Engineer: The target is the RWD domain of Xenopus tropicalis RWD domain-containing protein 3: EEVAALSAIYCRDGECEVLSSSVNGITVMIQTGVQGITGSEIHLKLIFDLPVEYPSSLPNISVSSEELTRAQRKDLRDKLVEQAKQHILEPMIHDLVVWTQQNLNNLI

The starting minibinder is: SPANQYLSLDEYFYALLRAPSDEEAEAYLRALKRKVREGLARISESAARLVLRLLERFIKTVLKNPDFSERAKARARAFLEFVRSQ

Predicted complex (target, then binder):
Amino acid sequence: EEVAALSAIYCRDGECEVLSSSVNGITVMIQTGVQGITGSEIHLKLIFDLPVEYPSSLPNISVSSEELTRAQRKDLRDKLVEQAKQHILEPMIHDLVVWTQQNLNNLI
Amino acid sequence: SPANQYLSLDEYFYALLRAPSDEEAEAYLRALKRKVREGLARISESAARLVLRLLERFIKTVLKNPDFSERAKARARAFLEFVRSQ
């Protein structure tokens, strides 16, 4: 259900992709952009590995971006993990993407 | 433009919030409502209820965020009213 909801929200081609699906879980990639302080858009690929127990367990989160440094990507990933803990037992991926959209400029 | 059909729901919402005039905001709101209805029609009822719950949570994050102007928040409330009516 959550992947169907994400696809309806992130409806442009390539914006929401299932990268893998198996008995062990699902990996979903969401592409999003945030206008940076300088006005240039920051492009993010947020990759969520959802184990079978999800949302009873946390997703594994990876951050990819050409505009961010390694330290910034690690900081974002660590903060997303903390945010995920606040949403345990509920579908959380959209909330994590929204949090990123609204908070990225505070991290850079 | 407000009629740009290549935007995601999040992008339409942010475009609504940032629209330079109330006229343009009204056009974005109409487009956003249309995209929501179209999206909900293409998925199961349980997925549609989840989309509406997620959108409401999203709108509330805008309403709680002091970085958004009162003008943007008024526009967010208009969209919230629509979401709740679905």

Analyst: All structures and binding effects here come from computation, not measurement.

Engineer: What does Leu9Ile do in the binder's first helix?

Analyst: Predicted affinity increases, and this becomes the baseline. Both residues rest against target Ile9 and share a backbone hydrogen bond with it. Nearby, binder Ile43 now meets target Ala8 and binder Val51 meets target Ile9, though hydrogen bonds to target Glu1 and Gln101 are lost. Isoleucine branches closer to the backbone, which may let this hydrophobic cluster fit more closely.

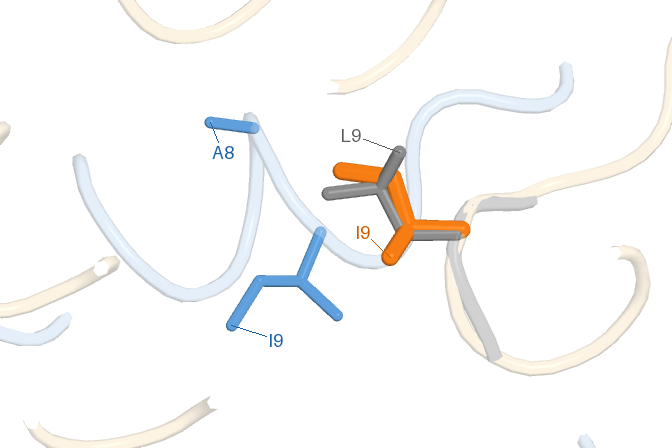
Leu9Ile beside target Ala8 and Ile9, with the old side chain gray, the new one orange and target residues blue. The close-ups each come from a single predicted structure, whose polar contacts are dashed; the text follows the consensus of the predictions, so the two can differ.

Engineer: And Glu11Gly, in the same helix?

Analyst: It is predicted to be harmless, and the baseline stays. The glutamate forms a salt bridge with target Arg12 but also lies near the negative target Glu15. Glycine makes no lasting contact, so losing attraction and repulsion together may roughly cancel.

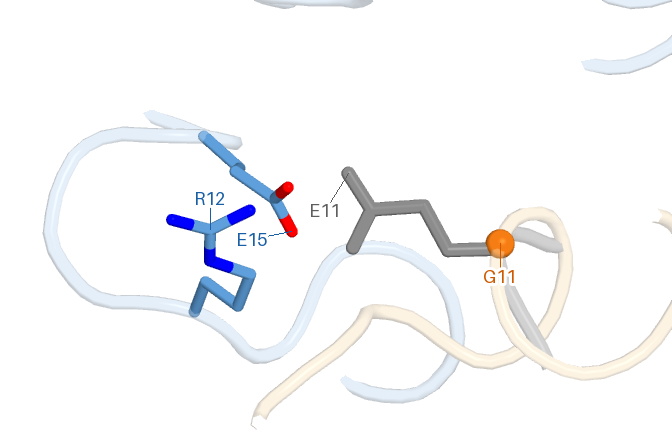
Glu11Gly with target Arg12 and Glu15.

Engineer: What about Ile9Trp?

Analyst: Predicted binding is far weaker. Isoleucine fits against target Ile9, whereas the tryptophan variant cannot be placed reliably. The large ring probably lacks room where the backbones meet.

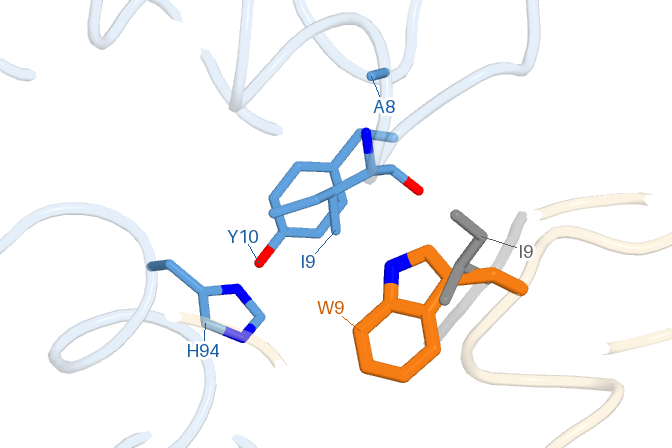
Ile9Trp with target Ala8, Ile9, Tyr10 and His94.

Engineer: How does Ser46Gly fare, in the third helix?

Analyst: It is slightly superior by the score and joins Leu9Ile in the baseline. Serine and glycine both only graze target Glu1, so the contacts don't explain the gain.

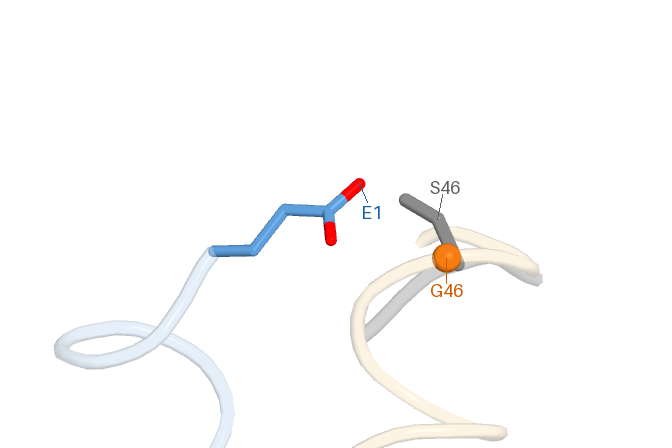
Ser46Gly with target Glu1.

Engineer: Further along that helix, what happens with Arg57Tyr?

Analyst: Predicted affinity decreases sharply. Arginine forms a salt bridge with target Asp95 and a hydrogen bond to the backbone of target Pro91. With tyrosine, the binder's placement becomes uncertain, suggesting that a neutral ring cannot replace the long, positive side chain.

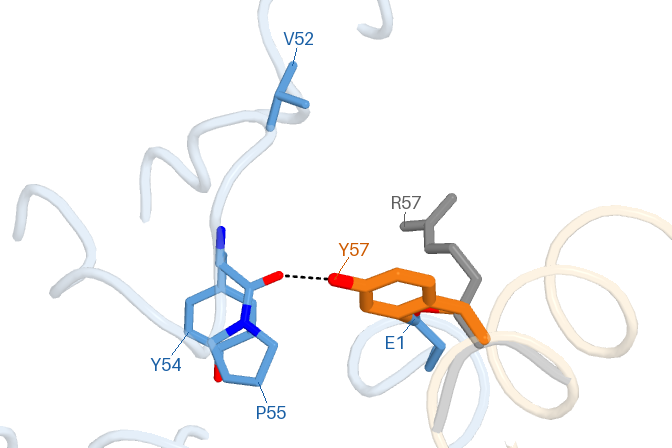
Arg57Tyr, with the old binder laid onto the new pose and target Glu1, Val52, Tyr54 and Pro55 drawn.

Engineer: And Val51Tyr?

Analyst: This variant is expected to be a weaker binder. Valine sits against target Ala5 and Ile9. Tyrosine keeps those contacts and reaches target Ala8, but binder Ile43 loses its hold there, and binder Ser8 loses its hydrogen bond to target Glu15. Despite new contacts elsewhere, the ring may crowd its neighbors.

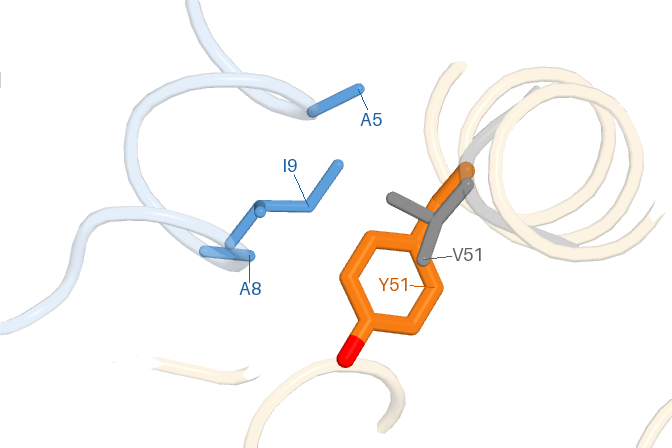
Val51Tyr with target Ala5, Ala8 and Ile9.

Engineer: What comes of Ile43Met, in the loop before the third helix?

Analyst: The mutation is predicted to be harmful. Isoleucine nestles against target Ala8, while methionine only brushes target Ala4 and Ala8. Binder Val51 also parts from target Ile9, and binder Asp10 changes hydrogen-bond partners. A compact, branched side chain may support this patch better than a flexible one.

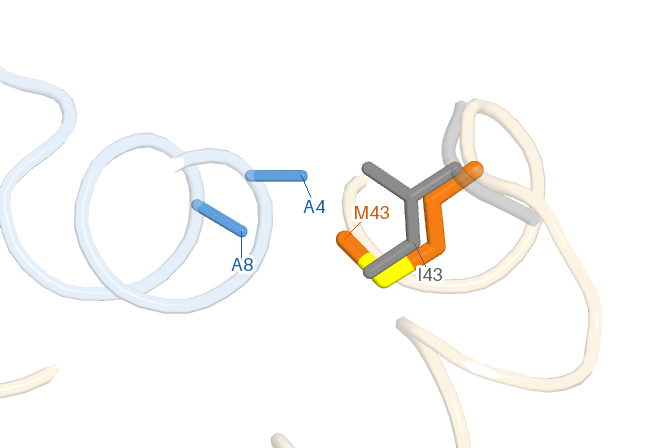
Ile43Met with target Ala4 and Ala8.

Engineer: How about Leu7Met, in the loop before the first helix?

Analyst: Predicted affinity is about the same, so leucine stays. Either residue makes only glancing contact with target Cys11 and Arg12, which probably explains the tolerance.

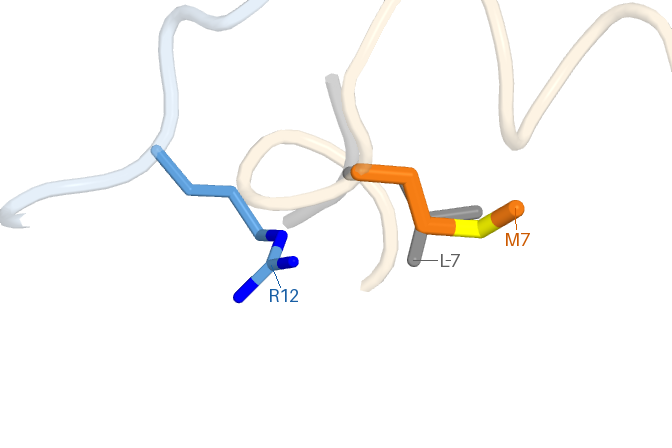
Leu7Met with target Arg12.

Engineer: Back at binder position 11, what does Glu11Tyr do?

Analyst: It is inferior by the score. Tyrosine gives up the salt bridge with target Arg12 to lie against target Gly33 and hydrogen-bond to its backbone. Glycine also lacks that bridge at no clear cost, so the likelier problem is accommodating the bulky ring.

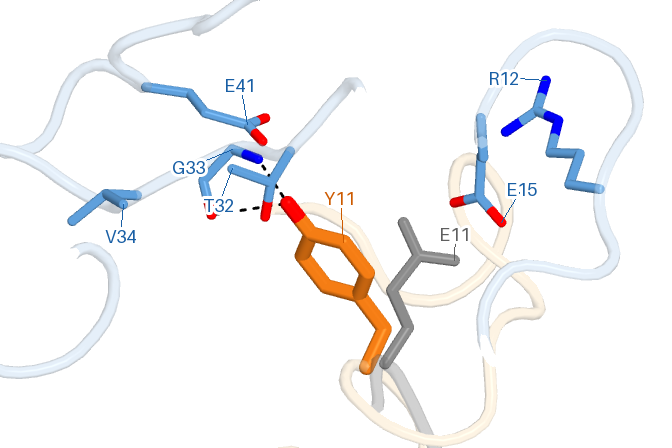
Glu11Tyr with target Arg12, Glu15, Thr32, Gly33, Val34 and Glu41.

Engineer: And Ala47Arg, early in the third helix?

Analyst: Predicted binding is essentially unchanged, and alanine is kept. It hardly reaches target Glu1, Ala4 and Ala5, whereas arginine forms a salt bridge with target Glu1 and leans on target Ala4. Binder Ile43 loses contact with target Ala8, which may offset that. Exposed salt bridges also often add little, because water competes for the charges.

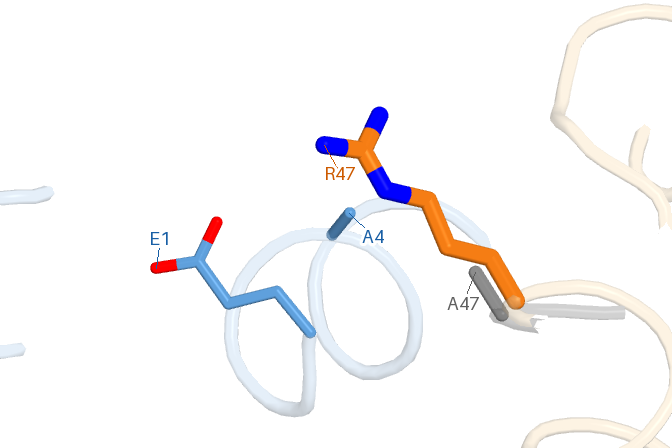
Ala47Arg with target Glu1 and Ala4.

Engineer: What if Ile9Leu restores the starting residue?

Analyst: Predicted affinity decreases, so isoleucine remains. Leucine retains the packing and backbone hydrogen bond with target Ile9, but binder Val51 no longer touches that residue, and the salt bridge from binder Glu11 to target Arg12 goes. This agrees with the earlier comparison: shape here seems to affect how neighbors fit.

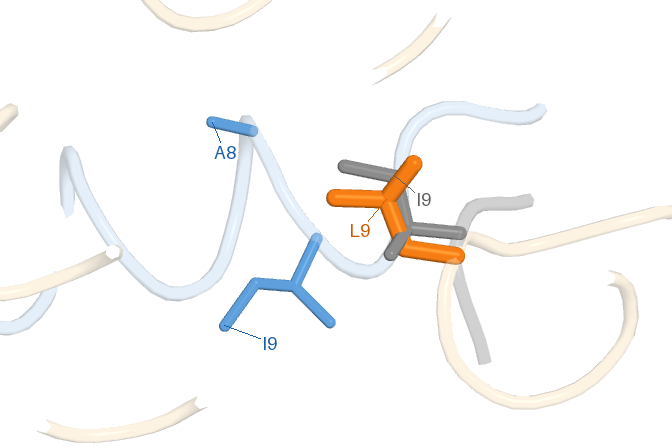
Ile9Leu with target Ala8 and Ile9.

Engineer: What does Phe58Gln do in the third helix?

Analyst: Predicted binding is far stronger, making this the new baseline. Phenylalanine lies against target His94 and Val98. Glutamine preserves both contacts and adds a hydrogen bond to that histidine. Meanwhile, binder Asp10 trades hydrogen bonds with target Tyr10 and His94 for a backbone one with target Ile9, and binder Ile43 leaves target Ala8. A slimmer, polar side chain plausibly suits this partly polar site, though the surrounding rearrangement may contribute too.

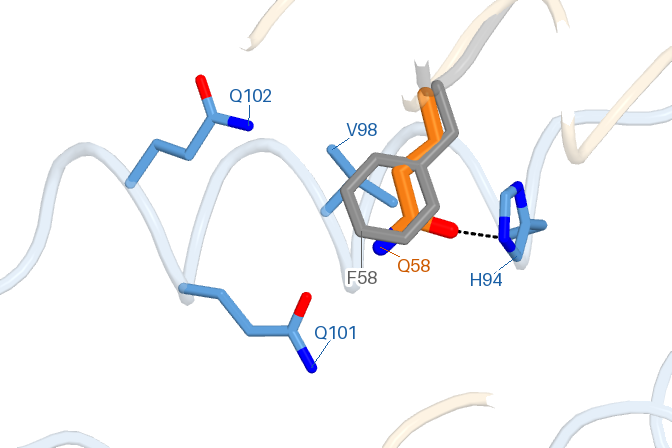
Phe58Gln with target His94, Val98, Gln101 and Gln102.

Engineer: One helical turn earlier, how does Leu54Asn fare?

Analyst: It is about level by the score and isn't carried forward. Leucine touches target Ile9 and His94, while asparagine keeps only the histidine contact. Binder Arg53 gains a salt bridge with target Asp95 and a hydrogen bond to the backbone of target Pro91, which may compensate.

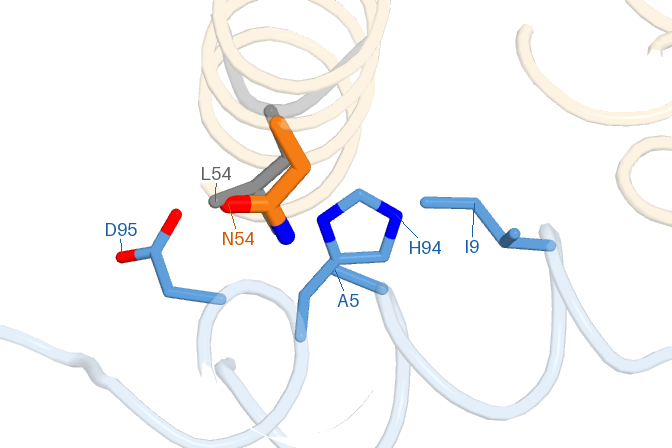
Leu54Asn with target Ala5, Ile9, His94 and Asp95.

Engineer: And Thr61Ser, also in the third helix?

Analyst: This is predicted to be harmless, with no clear gain, so threonine stays. Both residues hydrogen-bond to target Gln102, suggesting that threonine's extra methyl group matters little.

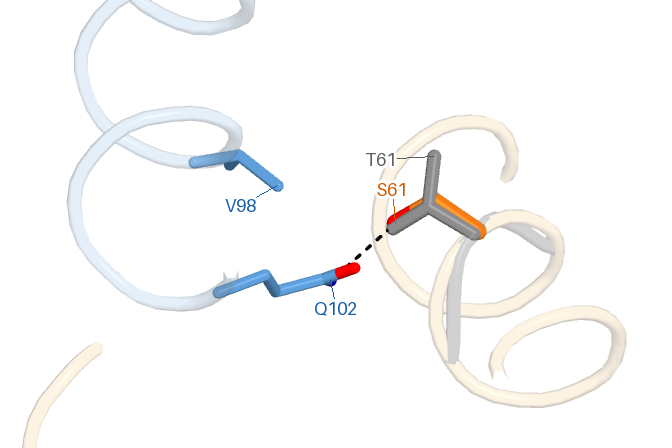
Thr61Ser with target Val98 and Gln102.

Engineer: Which design ranks highest overall?

Analyst: Leu9Ile/Ser46Gly/Phe58Gln, which has a confidently modelled interface and is expected to be a far stronger binder than the start. Its sequence is: SPANQYLSIDEYFYALLRAPSDEEAEAYLRALKRKVREGLARISEGAARLVLRLLERQIKTVLKNPDFSERAKARARAFLEFVRSQ

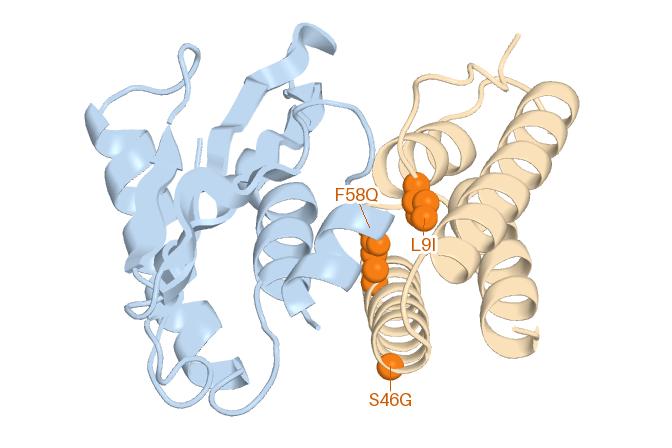
The whole final complex, with the target pale blue, the binder pale orange and Leu9Ile/Ser46Gly/Phe58Gln marked by orange spheres.

Engineer: So what does this target want from a binder?

Analyst: The predictions favor compact, branched hydrophobic side chains around target Ala5, Ala8 and Ile9. Binder Ile9 and Val51 supply these, and binder Ile43 is preferred to methionine, although its contact is absent from the final model. Facing target His94 and Asp95, they favor polar partners: binder Gln58 for its hydrogen bond and Arg57 for its positive charge. Binder Ser8, Asp10, Tyr14, Leu50 and Asn65 also line the interface, but no variant tests them.

Glycine is slightly favored at binder position 46, while Met7, Gly11, Arg47, Asn54 and Ser61 are each tolerated in the binder without clear benefit. The predictions argue against leucine at binder position 9 and against the aromatic residues tried at 9, 11, 51, 57 and 58, even where a ring adds contacts.